A phenylalanine on one of the target's helices lay at the heart of this site, between a stretch of loop and a group of largely hydrophobic strand residues. The target was a DUF1330 domain-containing protein from Campylobacterales, possibly one domain of it, and the binder was an 82-residue minibinder. All structures and binding outcomes here came from computation, and none was measured.

Target sequence: MEKYTVVIEGTFNDNKMQSEEFAQYSKRSNANGEAHGGIVKNKFMIEGNLTQSNTPHFVILIEFPSKDAAKKAFSSEEYLSIIYLRDIIFKDVKILLPK

Starting binder: QKEDKKKLSKEFKDEIERKIFYYLFGDGPGGSPELAKKIQKKMIKGLIKDLEDYLKKNPDLPPEDRKFLQDVIKMLKVYLKQ

Backbone model:
């Protein structure tokens, strides 16, 4: 099986980077990703956009052992249990599956 | 310009947000997961100490800036306790 990279982009709700919910989500989502073999390859805070389109606050690249592992990581019972935290802390978030 | 120094600058807040993002999301490149977690923990503890020291040295911070730093410290401590 080929390794598979997921692209995550998102934008925080106001004042949520310093929130308890973010501490909880980041700890539990990191642990869940690791349990499925995920490794963060790159992460970027986004300063600007050279076009006039919407600009996310961040982009994260996570490499998994397979596409199936990536899909399981984001549909596991543990991940589903923290989606309410995700919805509190992010104004927008996309978990993108490259071709 | 003395009174202007009481407020947190945008650059200072941006640096704190960058540190929060980079310390809390994922591990650094290379190394074992255990080593990456030890480094992350050390970096988070260092940031907490730096911010606590900053608060002590700057008792005249505006209330909203003081709250921002206190919220960051609290959030980082919650992260460490999990």

That phenylalanine, target F22, met the binder's first helix and the loop after it, which also reached target strand residues K43, F44, M45 and I60. The binder's third helix lay along the target between Q18 and K27. Below, changed residues belong to the binder and the residues they touched belong to the target.

The first step was E17Y+K74R+Y79F. E17, in the first helix, had rested on target M17. In the third helix, K74 had no steady contact, while Y79 lay against target A23, S26 and K27 and hydrogen-bonded to N30. The combination was predicted to be advantageous and became the running best. Y17 added a hydrogen bond to target Q18, R74 reached E20, and F79 kept its packing without the N30 bond. Broader coverage may explain the gain, though no change was isolated.

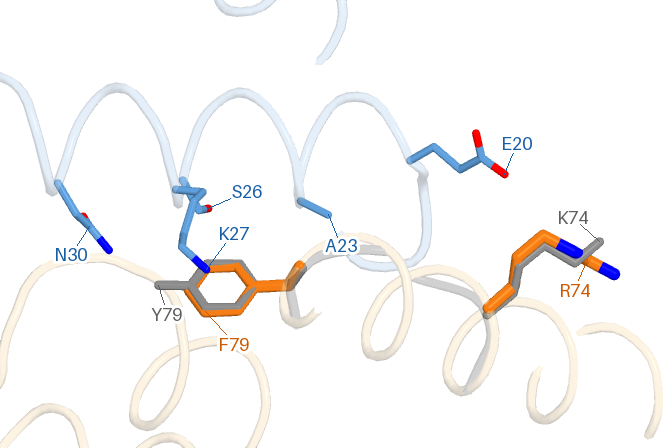
Y79F and K74R near target E20, A23, K27 and N30, with old side chains gray, new ones orange and target residues blue. Here and below, any dashes link polar atoms that lie close in one sampled model; a bond that most other predictions lack is treated as absent in the text.

Next came Y17L+R18T+D27P. Y17 had touched target M17 and Q18, R18 had grazed M45, and loop residue D27 sat near the like-charged E34. This set was expected to help and was carried forward as the new running best. L17 kept only M17, but P27 settled against target E34, G38, I39 and I62, and binder G28 gained backbone hydrogen bonds to E34 and V40. Proline plausibly removed a repulsion and stiffened the loop.

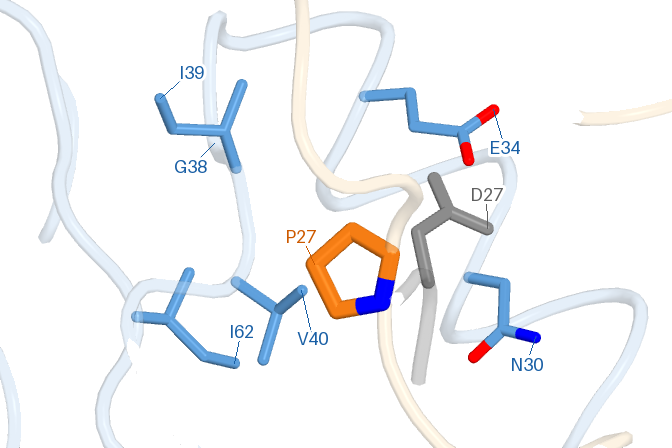
D27P beside target E34, G38, I39 and I62.

Y22M+P33L+M75A altered all three helices. Y22 had lain along target K43, F44 and M45, P33 had no steady partner, and M75 had covered Q18, S19, F22 and A23. The result was predicted to be damaging and was dropped. M22 held only target K43 and A75 only Q18, so lost packing was the likely cost.

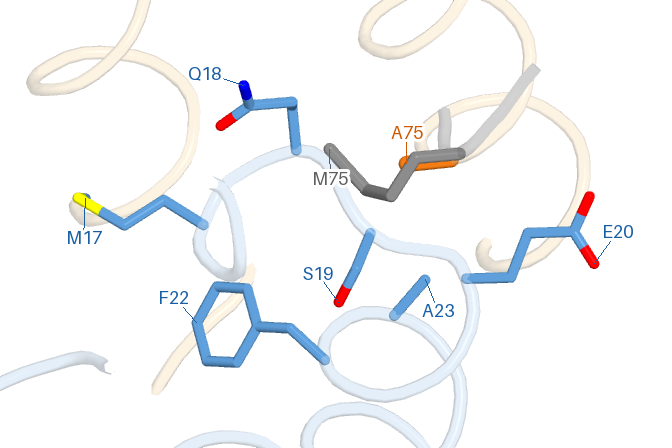
M75A near target Q18, S19, F22 and A23.

In F25A+M75A+K81E, the same methionine changed along with K81, which lacked a steady contact, and F25, whose ring sat among target F22, Y25, S26, F58, I60 and F90. These changes were expected to hurt and were discarded. A25 only brushed the target, and binder P27 lost most of its contacts. Alanine probably left the hydrophobic pocket unfilled.

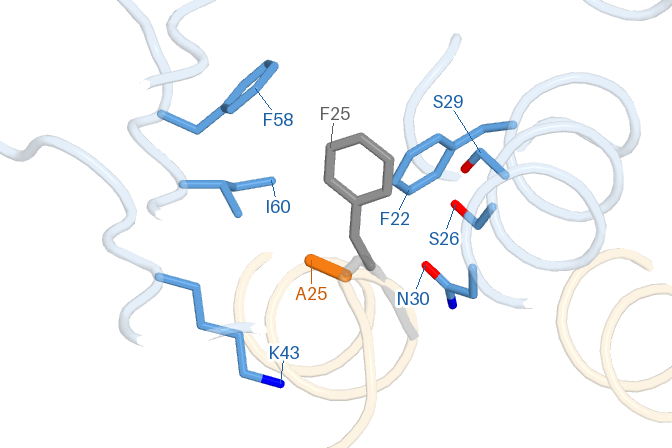
F25A among target F22, S26, F58 and I60.

F68R+L80I+Q82R involved the third helix and the tail. F68 had leaned on target Q18, L80 had skimmed K27, and Q82 had touched Q24 and K27 and hydrogen-bonded to the A23 backbone. The variant was predicted to be severely damaging and was rejected. It could not be placed reliably on the target, so no contacts were available to explain why.

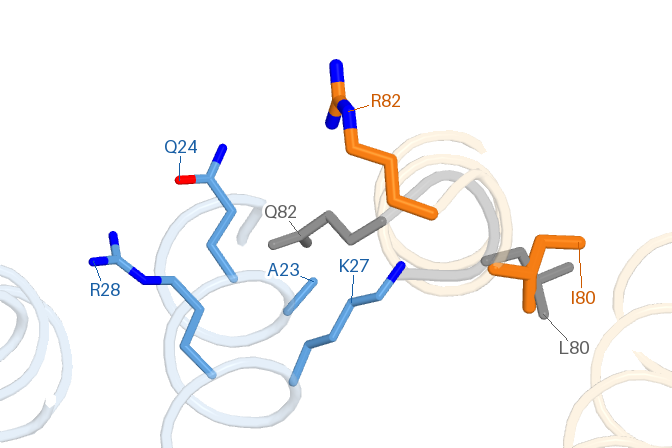
Q82R and L80I near target Q24, K27 and R28.

The following step was F21V+V78F+F79Q. F21 had spanned target K43, F44, M45, F58 and I60, V78 had touched E20 and A23, and F79 had covered A23, S26 and K27. It was expected to hurt badly, and the running best stood. F78 met target A23 and Q24, Q79 made little contact, and V21 sat by F12, M17, F22 and M45. Valine seemed too short to bridge the strands.

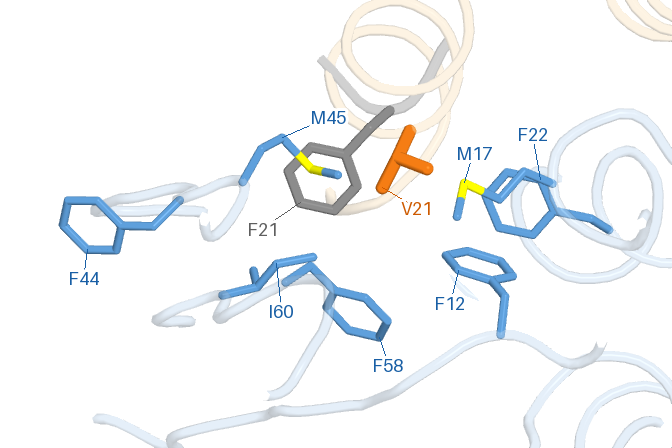
F21V among target F12, F22, M45, F58 and I60.

F25M+M75A+Q82N replaced the ring in the pocket, the methionine over target Q18 to A23, and the glutamine beside K27. Predicted to be damaging, it was set aside. M25 reached target F22, F58 and I60 but missed Y25, S26 and F90, while A75 and N82 touched little. A flexible chain may have filled the pocket less fully, although M75A confounded the comparison.

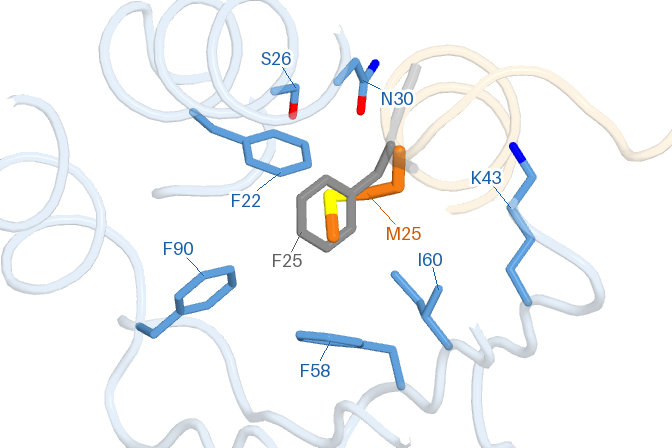
F25M near target F22, F58, I60 and F90.

With L17E+F25Y+F79E, the residues at stake were the leucine on target M17, the pocket phenylalanine and the ring on A23, S26 and K27. The trio was expected to hurt greatly and was not kept. Binder Y25 retained most pocket contacts but lost target I60, E17 still met M17, and E79 scarcely touched the helix. A hydroxyl in greasy surroundings and the missing ring at 79 were both plausible costs.

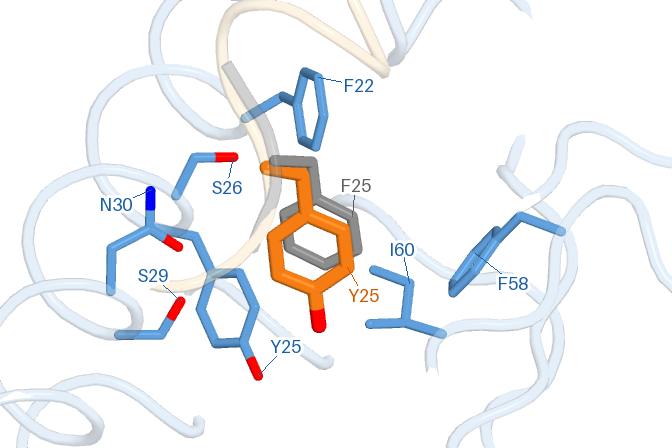
F25Y near target F22, Y25, F58 and I60.

F21Y+Y22R+Q82M changed both aromatics on the target's K43 to M45 strand, plus the glutamine by Q24 and K27. The outcome was predicted to be very damaging, and the changes were abandoned. No trustworthy binding position emerged, although arginine beside target K43 could have been repulsive.

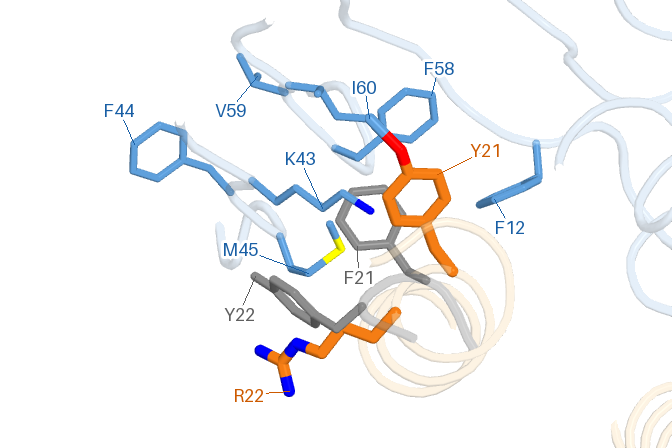
F21Y and Y22R by target K43, F44, M45 and F58.

Then came P27E+L80I+Q82K, replacing the proline against target E34, G38, I39 and I62 and two residues near K27. This was expected to hurt and was dropped. E27 merely grazed target K43, I80 and K82 did little, and binder F25 lost part of its pocket. The proline may therefore have helped position that ring.

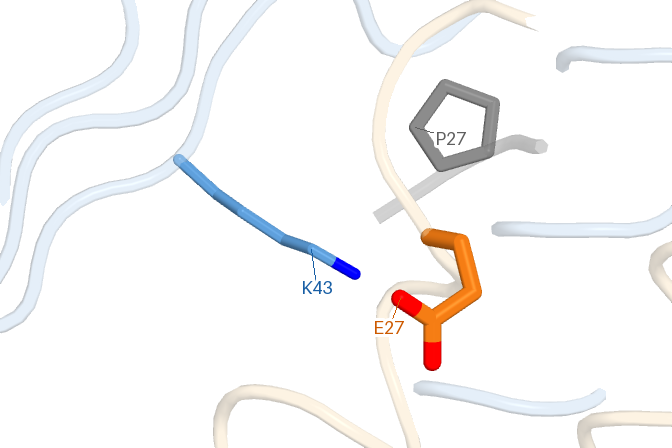
P27E near target K43, with the old binder laid onto the new pose.

F21Y+R74H+F79L acted on residues touching the target's strands, its E20, and its A23 to K27 face, respectively. It was predicted to be highly damaging and went no further. Y21 kept the same partners and H74 hydrogen-bonded to target E20, but L79 held only A23 and binder F25 lost some packing. The contacts did not fully explain so large a loss, though a buried hydroxyl at 21 could have contributed.

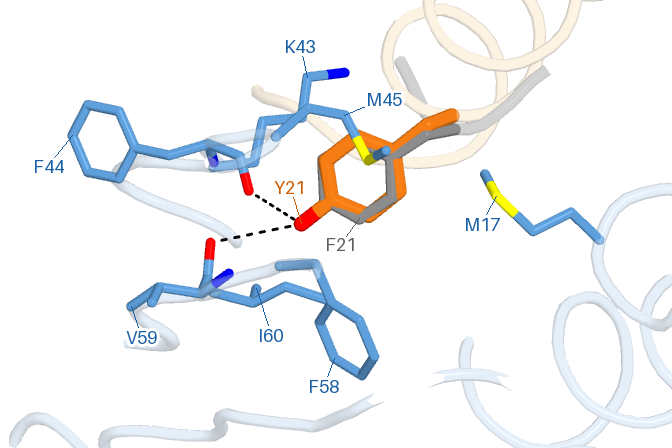
F21Y against target K43, F44, M45, F58 and I60.

F25M+G28D+M75A combined the pocket ring and the third-helix methionine with G28, whose backbone bonded to target E34 and V40. The set was expected to hurt and was discarded. D28 formed a salt bridge with target K43, but those backbone bonds vanished, M25 kept only F22 and I60, and A75 only Q18. The charge pair apparently could not replace the close fit.

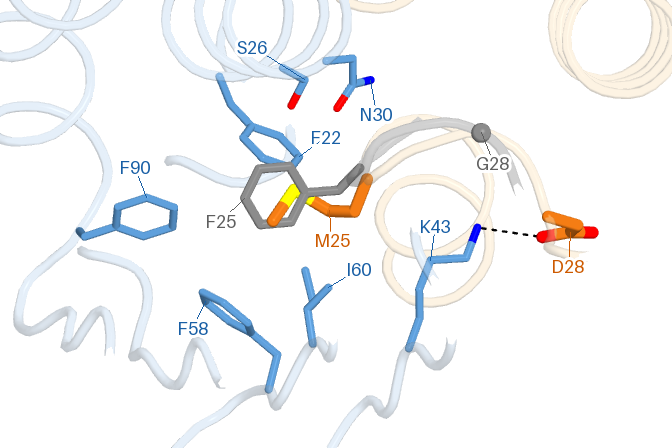
F25M and G28D near target F22, N30, K43 and I60.

In F21L+P29G+D71N, F21 had bridged the target's strands, P29 had brushed I39 and V40, and D71 had rested on Q18. The step was predicted to be strongly damaging and was rejected. G29 gained a backbone bond to target V40 and N71 loosened from Q18. L21 shifted toward target F12, M17 and F22, as valine had, suggesting that a branched chain could not stand in for the flat ring.

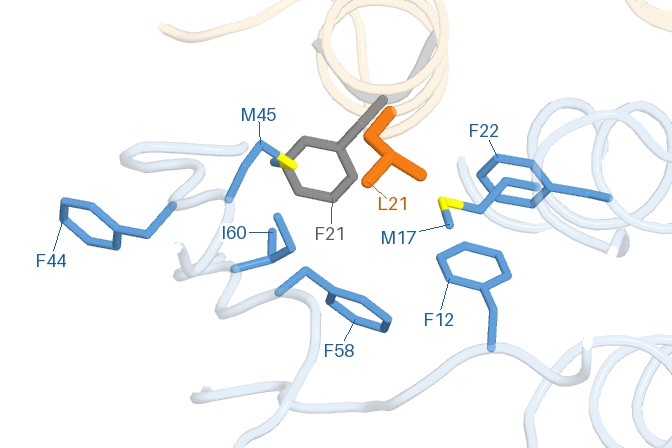
F21L among target F12, M17, F22, M45 and F58.

L17F+F21E+P27F changed the contacts with target M17, the strands and the I39 patch. It was expected to hurt severely, leaving the running best in place. The model found no dependable complex. A charge on hydrophobic surface or crowding in the loop might have been responsible.

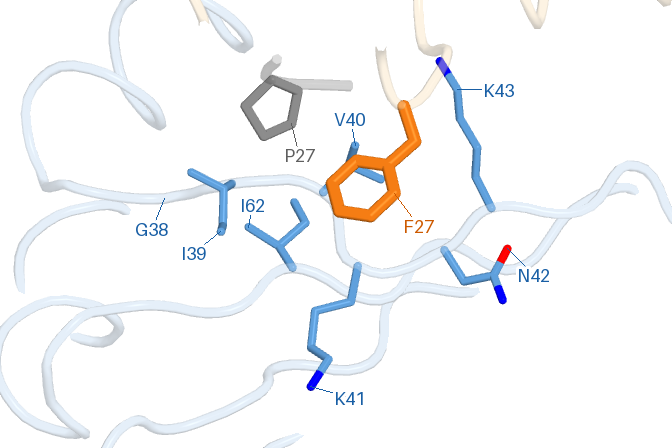
P27F near target G38, I39, V40 and I62, with the variant laid onto the earlier design's pose.

Q1M+K5R+Q82D changed two residues without steady contacts and the glutamine on target A23, Q24 and K27. It was predicted to be tolerated, with no clear gain, and was not adopted. M1 and R5 stayed free and D82 only skimmed target K27, so the glutamine's contacts appeared dispensable.

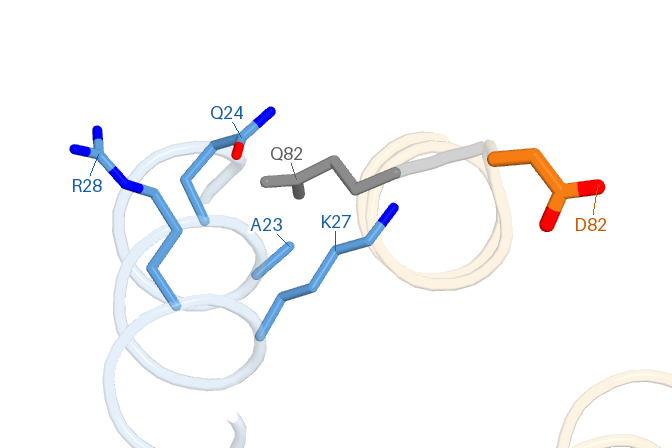
Q82D near target A23, Q24 and K27.

I20Y+M75W+F79Y enlarged the residues lying on target F22, on Q18 to A23, and on A23 to K27. The changes were expected to hurt considerably and were dropped. Y20, W75 and Y79 hydrogen-bonded to target M17, Q18 and N30, respectively. Yet W75 lost target F22 and A23, and binder F21 left K43 and F44, suggesting that added bulk displaced the core.

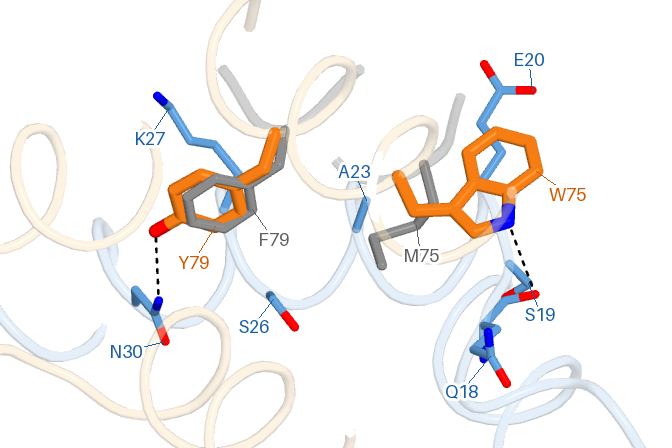
M75W and F79Y along target Q18, A23, K27 and N30.

L17I+I20V+R74K made conservative swaps at the contacts with target M17, F22 and E20. These were predicted to be tolerated, and the running best was retained. I17 and V20 kept their partners while K74 barely reached target E20, implying some latitude at these edges.

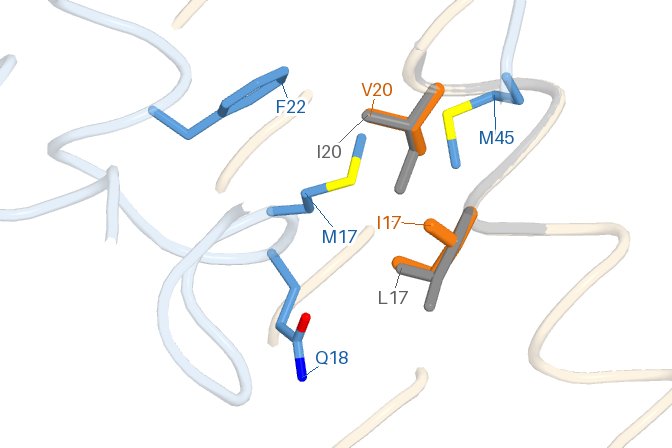
L17I and I20V near target M17, Q18 and F22.

F25T+G28S+L80E replaced the pocket ring, the glycine bonded to target E34 and V40, and the leucine skimming K27. It was expected to hurt and was not kept. T25 touched only target I60, S28 lost the backbone bonds, and E80 remained peripheral. The loop probably loosened as the pocket emptied.

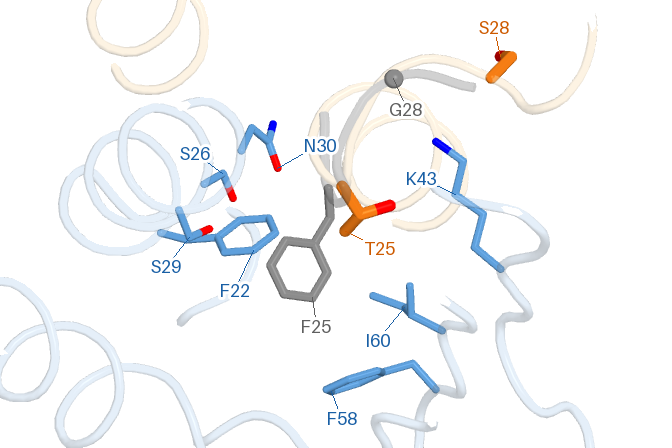
F25T and G28S near target F22, N30, K43 and I60.

The overall best was the design from the second step, carrying E17L+R18T+D27P+K74R+Y79F. It was predicted to bind better than the start, with a confidently modelled interface.

Final binder: QKEDKKKLSKEFKDEILTKIFYYLFGPGPGGSPELAKKIQKKMIKGLIKDLEDYLKKNPDLPPEDRKFLQDVIRMLKVFLKQ

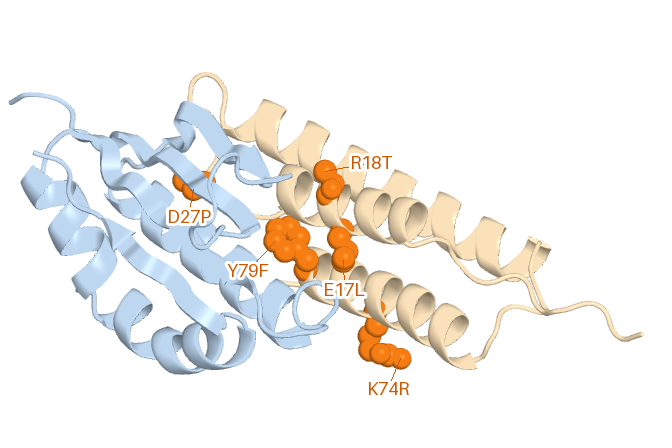
The final complex, with the target pale blue, the binder pale orange and side chains that differ from the start as orange spheres.

Because changes always came in groups, the preferences of single positions remained inferences. The predictions favored phenylalanine at binder 21, across the target's strands, and at 25, in the pocket lined by target F22, F58, I60 and F90. They also favored Y22 along target K43 to M45, and P27 with G28 to seat the loop by target E34, I39 and V40. On the third helix, they favored M75 and F79, hydrophobic side chains sized to the target's Q18 to K27 face. Aliphatic residues sufficed at binder 17 and 20, and there was latitude at 74 and 82. The predictions argued against shrinking or adding polarity to 21 and 25, putting acids at 27 or 28, replacing the ring at 79 with a nonaromatic chain, and making 75 much smaller or larger. Extra hydrogen bonds and salt bridges did not rescue designs that lost their core packing.